The target is the response regulator NasT from Jannaschia seohaensis, possibly a single domain of that protein. Its site is a helical surface of mixed hydrophobic and acidic character, bordered by a strand and a loop. The binder is a nanobody, numbered sequentially rather than by an antibody scheme. All structures and effects described here are model predictions, and none has been tested experimentally.

Target sequence: MDDTDQFRGSGGGGRALRVLIVEDDALIAMDAELMLLDAGQHVVGIAAEEDEAVRMALIHRPDVILLDLRLAKGGCGRRVAERLAGEVDVSIIFASGNLTPVMRERLAALSPAGMLGKPYGPDQLIGAIHELA

Starting nanobody sequence: QVQLVESGGGLVQAGGSLRLSCAASESISSFNLIGWFRQAPGPEREFVATIVIDVGRTYYRNSVKGRFTISRDNAKNTVYLQMNNMKPEDTAVYYCAAQNGVSVANPEYWDYWGQGTQVTVSS

Predicted complex (target, then binder):
């Protein structure tokens, strides 16, 4: 018979989130996808360029975007977040290898759900996902 | 056009080993990723392992890490999955797949698929 059907019997917590990865380094993107998969999350796609990221976010309507600040062809993750503001209801987690205090202050104006310093491991990424609850 | 043919499936006792082969009808260097999925009874194909053909980097689902090894032989246009210390939960139809993209876990991004080979692990 039933018990608590929300989350008591699950080791992974609540429902799978739909995540869009925006990262132009293919190996980093593959690593992130596997971290999310192993944590029970669903990756809806991987984008490497600014225009592609915006298009995929509008098409897939993810719950979360894991968003690198530097993208292919001179693209910028901050611009992706600005372009999506008001267009989709999405939580943004920024990722950067250069997450200085100045950069953190600039990104805070976009009300991100989190910021990750690169390189990150599964604990940091999944921890950021859990804070969206 | 592109054909992927799996072989090496069969029955094995728990703790045993099998090696699967995936032979491609063209040079495996024409793909970015070749990998393996498996499907137990149920609707979902589960990612198992992949190799980045160009550089040889490998990726594994956590449940098989340390027990399974993916490798390639470019001269034979073949990718292998060595499965050691097998468990009853490894029982599934194993599919070889290939793509030129980078999304590992989502079957929808894989362009080419074999017909599958049954692997059964008895306890």
């Amino acid at each position: 018979m039933d018990d608590t059907d929300q989350f008591r019997g699950s080791g992974g917590g609540g429902r799978a989130l739909r995540v869009l990865i925006v990262e132009d380094d293919a190996l980093i993107a593959m690593d992130a996808e596997l971290m999310l998969l192993d944590a029970g999350q669903h990756v809806v796609g991987i984008a490497a360029e600014e225009d592609e990221a915006v298009r995929m976010a509008l098409i897939h309507r993810p719950d979360v975007i894991l968003l690198d600040l530097r993208l292919a062809k001179g693209g910028c993750g901050r611009r992706v977040a600005e372009r999506l503001a008001g267009e989709v209801d999405v939580s943004i987690i920024f990722a950067s290898g250069n997450l200085t205090p100045v950069m953190r202050e600039r990104l805070a104006a976009l009300s991100p759900a989190g910021m990750l310093g690169k390189p990150y491991g599964p604990d940091q990424l999944i921890g950021a996902i859990h804070e969206l609850a | 056009q592109v054909q992927l043919v799996e072989s090496g499936g069969g029955l094995v006792q728990a703790g045993g080993s099998l090696r699967l082969s995936c032979a491609a009808s063209e040079s495996i260097s024409s793909f970015n990723l070749i990998g393996w999925f498996r499907q137990a009874p149920g609707p979902e194909r589960e990612f198992v392992a992949t190799i980045v053909i160009d550089v040889g980097r490998t990726y594994y689902r956590n449940s098989v890490k340390g027990r399974f090894t993916i490798s390639r032989d470019n001269a034979k246009n073949t990718v292998y999955l060595q499965m050691n210390n097998m468990k009853p939960e490894d029982t599934a139809v194993y599919y070889c797949a290939a793509q030129n993209g980078v999304s590992v876990a989502n079957p929808e991004y894989w362009d080419y698929w074999g017909q599958g080979t049954q692997v059964t692990v008895s306890s």

In the starting complex, binder L33, V52, Y59, V102 and V104 gather around target M30, while binder R57 and R61 form salt bridges with target D31 and D38, respectively. The binder's CDR3 also reaches target E33 and the V44–I46 loop. Each design is compared with the parent sequence, the best one found up to that point.

## Design 1

V102L with Y109G, both in CDR3, is likely detrimental to binding relative to the parent sequence. Leucine keeps the valine's packing against target A26 and M30 but loses I46. Glycine gives up the tyrosine's hydrogen bond to the target V44 backbone and its packing on G45. Both substitutions loosen contact with the same loop, so either could be responsible.

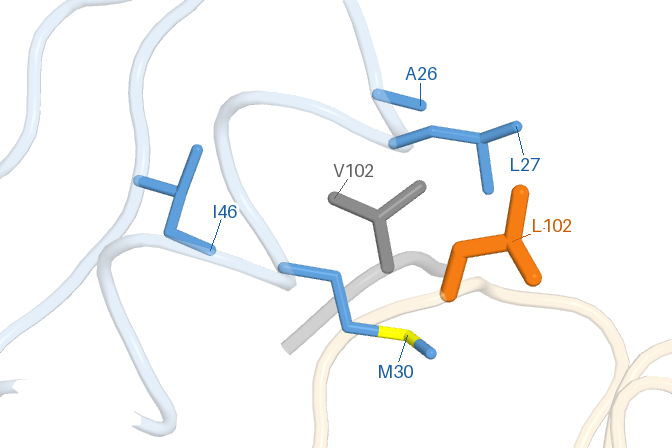
V102L near target A26, L27, M30 and I46, with the old side chain in gray, the new one in orange and target residues in blue. Dashes in these pictures mark polar contacts in a single prediction; a bond that most other predictions lack is treated as absent in the text.

## Design 2

Relative to the parent sequence, S30N in CDR1 is predicted to make the interaction neither stronger nor weaker. Neither side chain makes a steady target contact, which probably explains the tolerance. The parent is retained.

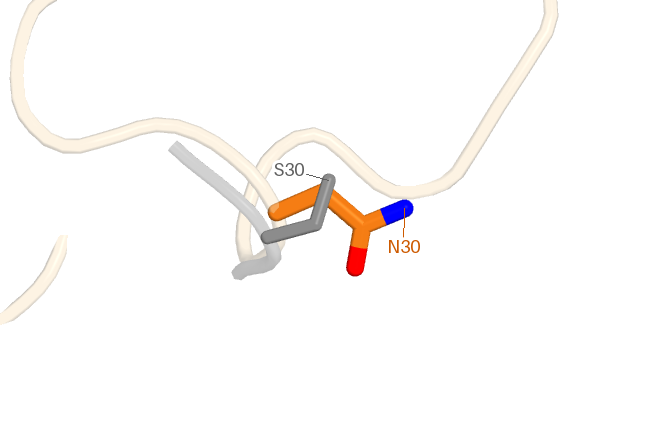
S30N, with no target residue close enough to be drawn.

## Design 3

N32Y in CDR1 with A105E in CDR3 signals a possible large affinity loss. The variant cannot be placed reliably on the target. In the parent, binder N32 has no lasting contact, whereas A105 packs against target E33 and L37 and hydrogen-bonds to E33 through its backbone. Glutamate could bring crowding and like-charge repulsion here, although the tyrosine may also contribute.

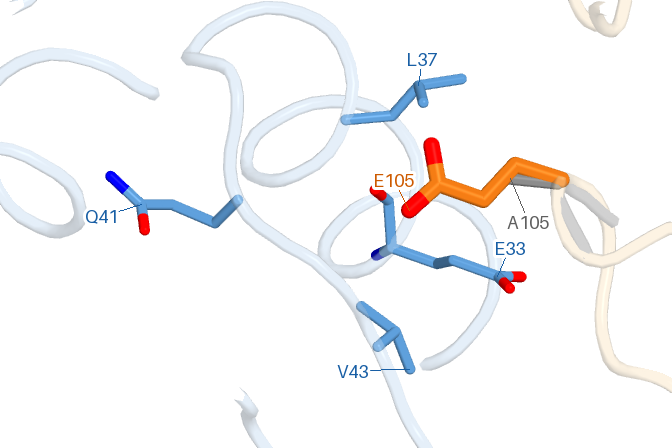
A105E laid onto the parent's pose, near target E33, L37, Q41 and V43.

## Design 4

N106D in CDR3 is likely detrimental to binding. The asparagine only grazes target E33, H42 and V43, and the aspartate grazes E33 alone. With so little contact at stake, a plausible cause is the new negative charge near that glutamate.

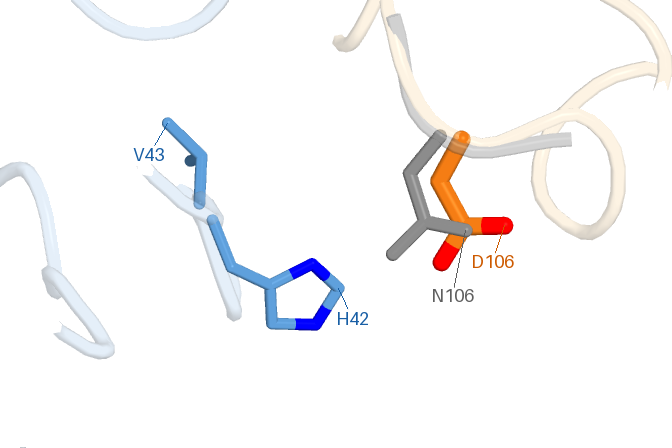
N106D beside target H42 and V43.

## Design 5

S103T in CDR3 is predicted to make the interaction stronger. The serine's hydrogen bond to target E33 gives way to light contact with E33, G45 and I46. Elsewhere, binder Y59 gains a hydrogen bond to target D31, while binder F47 and R61 leave target L37 and the R61 salt bridge disappears. These contacts do not readily explain the gain; the branched threonine may steady the loop. This design becomes the parent sequence.

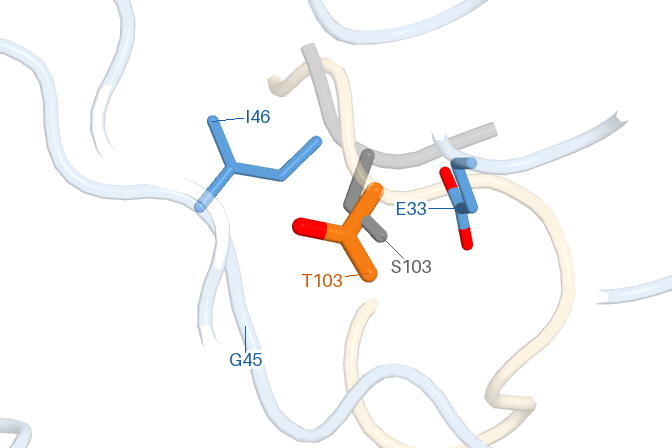
S103T beside target E33, G45 and I46.

## Design 6

G56D in CDR2 with the reversion T103S probably leaves affinity about unchanged. Binder position 56 stays out of steady contact. The serine recovers its hydrogen bond to target E33, and binder F47 and R61 return to target L37. The aspartate might offset the loss of threonine, but it is not examined alone. The parent keeps T103.

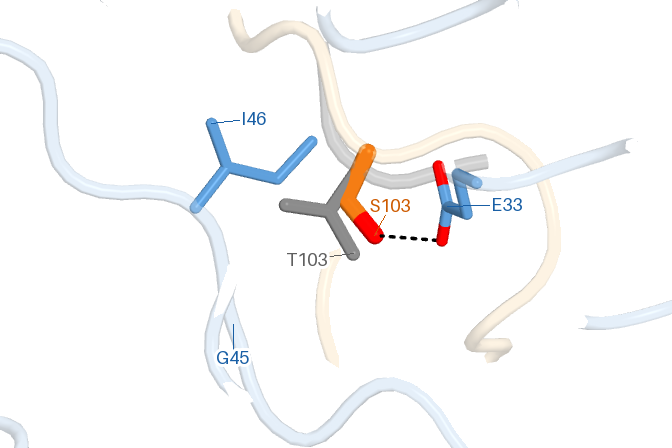
T103S beside target E33, G45 and I46.

## Design 7

L33S in CDR1 with V104P in CDR3 is likely highly detrimental to binding. The nanobody adopts a different pose, in which serine scarcely reaches target M30, the leucine's former packing partner. Proline packs on target M30, D31 and L34, but it has no amide hydrogen, and the backbone hydrogen bond to target E33 is lost. Either change could unsettle the interface.

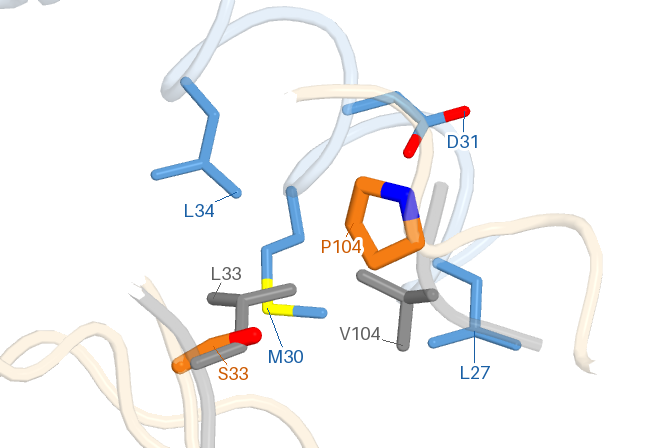
V104P and L33S near target L27, M30, D31 and L34, with the parent binder laid onto the new pose.

## Design 8

V52I in CDR2 with Y109N in CDR3 is predicted to make the interaction much weaker. Isoleucine still packs on target M30, but binder V104 no longer does, which may reflect crowding. Asparagine fails to preserve the tyrosine's hydrogen bond to the target V44 backbone, presumably because it is too short.

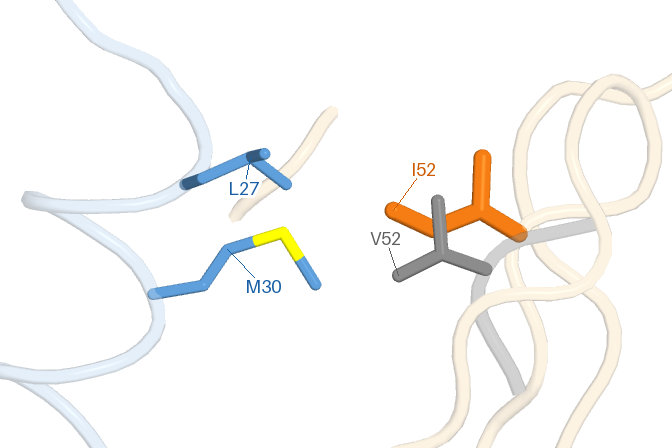
V52I beside target L27 and M30.

## Design 9

Y59R in CDR2 with T103N in CDR3 points to a possible affinity loss. Arginine forms a salt bridge with target D31, but binder R57 loses its own, and the tyrosine's packing on target M30 disappears. Asparagine packs on target I46 and hydrogen-bonds to its backbone. The exchange of salt bridges may add little to compensate for the missing aromatic ring.

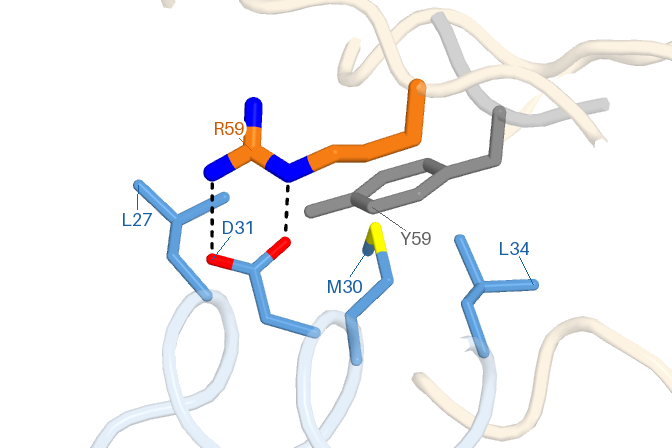
Y59R near target L27, M30, D31 and L34.

## Design 10

V52I with T103N is likely highly detrimental to binding. Isoleucine maintains contact with target M30, asparagine packs on target I46, and binder R61 regains its salt bridge with target D38, so the contacts do not explain the loss. Both designs containing V52I fare very poorly, hinting at limited room there, though neither isolates it.

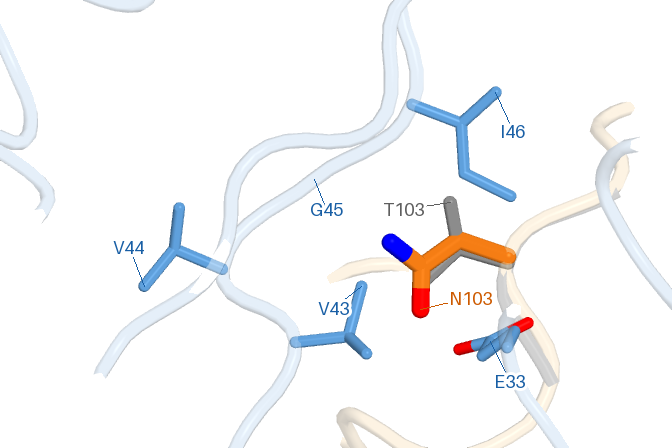
T103N near target E33 and V43–I46.

## Design 11

V55I with R57K, both in CDR2, is predicted to make the interaction stronger. Isoleucine reaches target L27, whereas valine had no steady contact. Lysine preserves the salt bridge with target D31 but gives up the arginine's packing on L27. The pair may work by dividing the hydrophobic and ionic roles between two suitable side chains. Both substitutions enter the parent sequence.

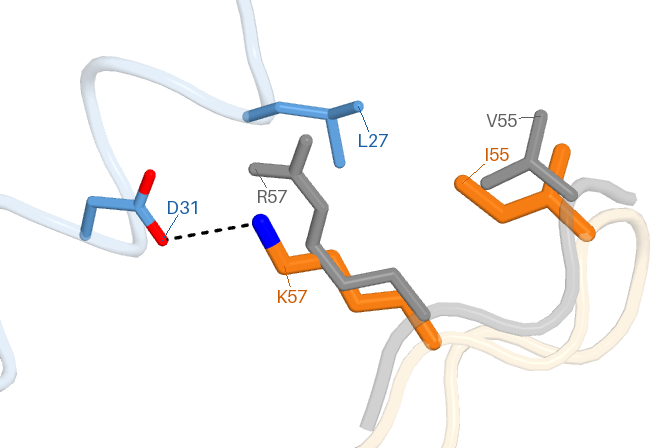
R57K and V55I beside target L27 and D31.

## Design 12

V104I with W110Y, both in CDR3, signals a possible affinity gain. Isoleucine keeps the packing on target M30 and L34 and the backbone hydrogen bond to E33, and it also packs against E33. In the binder framework, F47 regains target L37 and K65 forms a salt bridge with target D38. Neither aromatic residue at position 110 contacts the target steadily. Fuller packing by isoleucine is a plausible cause, although an indirect effect of tyrosine remains possible. Both are carried forward.

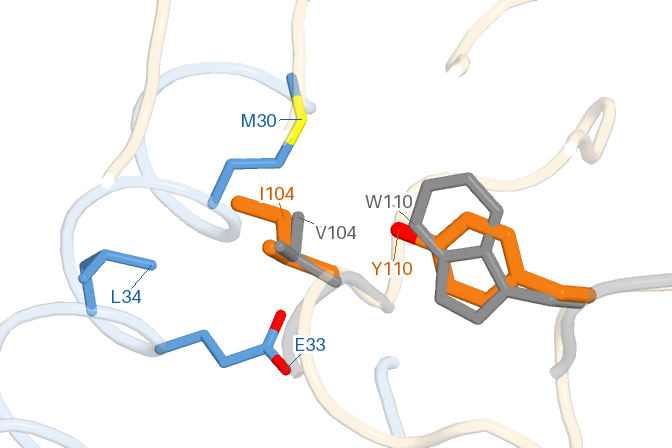
V104I and W110Y, with target M30, E33 and L34.

## Design 13

Y109E in CDR3 is likely detrimental to binding. The tyrosine packs on target V44 and G45 and hydrogen-bonds to the V44 backbone, while glutamate makes no lasting contact. As the only substitution, it supports the inference that this loop suits a long aromatic side chain with a hydrogen-bond donor.

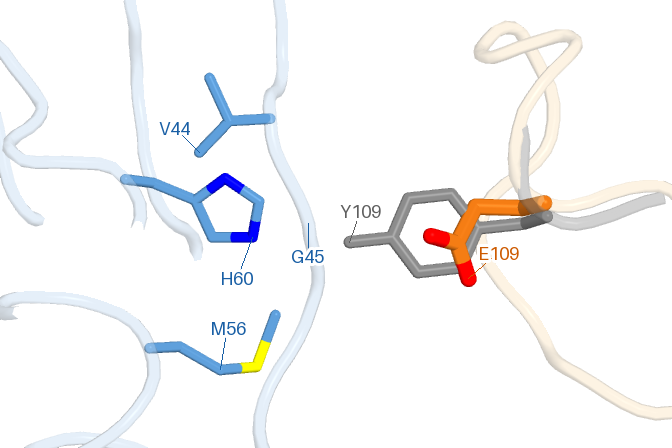
Y109E near target V44, G45, M56 and H60.

## Design 14

T103S with Y109Q is predicted to make the interaction weaker. Serine again hydrogen-bonds to target E33, but glutamine retains none of the tyrosine's contacts with target V44 and G45. An uncharged donor therefore seems insufficient at binder position 109, although the reversion may share responsibility.

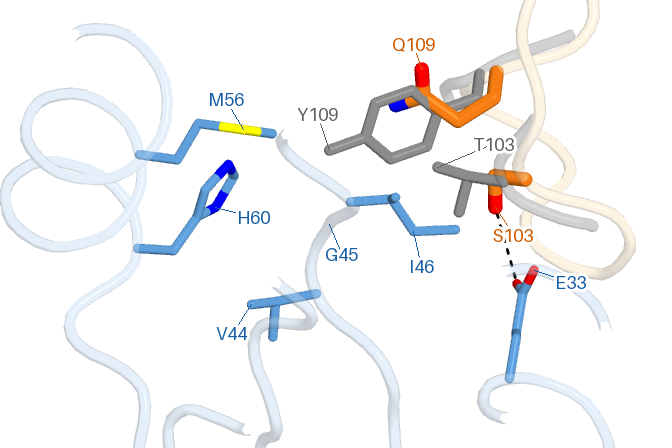
Y109Q and T103S near target E33, V44–I46, M56 and H60.

## Design 15

I104H with Y109V points to a possible large affinity loss. Histidine adds hydrogen bonds to target E33 and the M30 backbone but stops packing on L34. Valine has no steady contact with the target loop, and binder K57 and K65 lose their salt bridges. The new polar contacts apparently cannot make up for these losses.

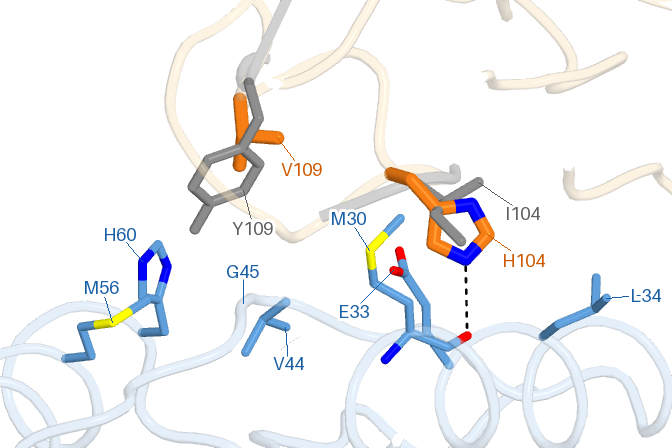
I104H and Y109V near target M30, E33, L34, V44 and G45.

## Design 16

V102K with Y109I is likely highly detrimental to binding. Lysine packs on target A26 and I46 but loses M30, and it brings a charge to a nonpolar patch. Isoleucine merely brushes target V44 and cannot replace the tyrosine's hydrogen bond. Binder I104 also loses target L34, and binder K65 its salt bridge. The parent is retained.

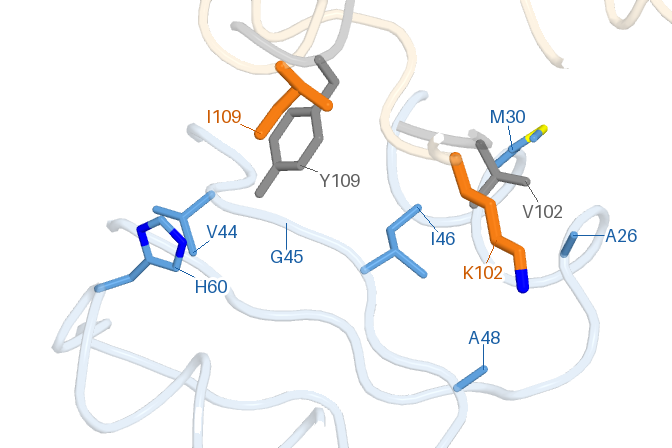
V102K and Y109I near target A26, M30 and V44–I46.

## Final design and target preferences

The best sequence overall is design 12, which carries V55I, R57K, S103T, V104I and W110Y. It is predicted to bind far better than the starting nanobody, and its interface is modelled with confidence.

Final nanobody sequence: QVQLVESGGGLVQAGGSLRLSCAASESISSFNLIGWFRQAPGPEREFVATIVIDIGKTYYRNSVKGRFTISRDNAKNTVYLQMNNMKPEDTAVYYCAAQNGVTIANPEYYDYWGQGTQVTVSS

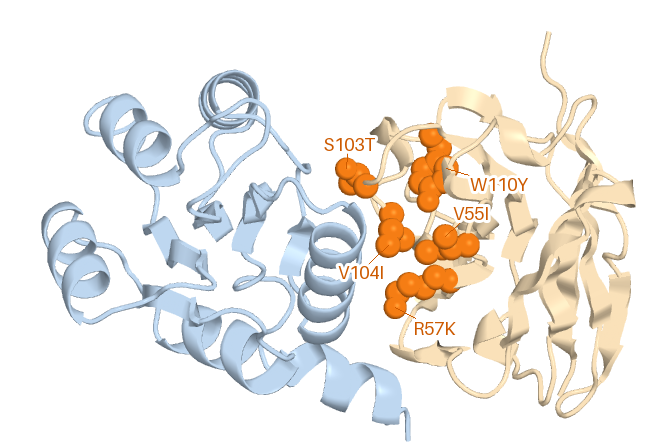
The final complex, with the target in pale blue, the binder in pale orange and the side chains that differ from the start as orange spheres.

The predictions favor close hydrophobic packing around target M30 and L34, supplied by binder V52, Y59, V102 and I104. Binder I55 extends this packing to target L27, and binder F47 and A105 cover target L37. The acidic target residues are met by binder K57 and Y59 at D31, K65 at D38, and the backbone of positions 104 and 105 at E33. Threonine is favored at binder position 103, for reasons that remain uncertain. Tyrosine is favored at 109, against the target V44–G45 loop, and every design replacing it is predicted to bind less well.

The predictions disfavor acidic side chains at binder positions 106 and 109. With less certainty, because the substitutions come in pairs, they also disfavor glutamate at 105, proline or histidine at 104, larger residues at 52 and 102, serine at 33 and arginine at 59. In these models, extra hydrogen bonds or salt bridges do not rescue designs that give up packing on target M30 or L34.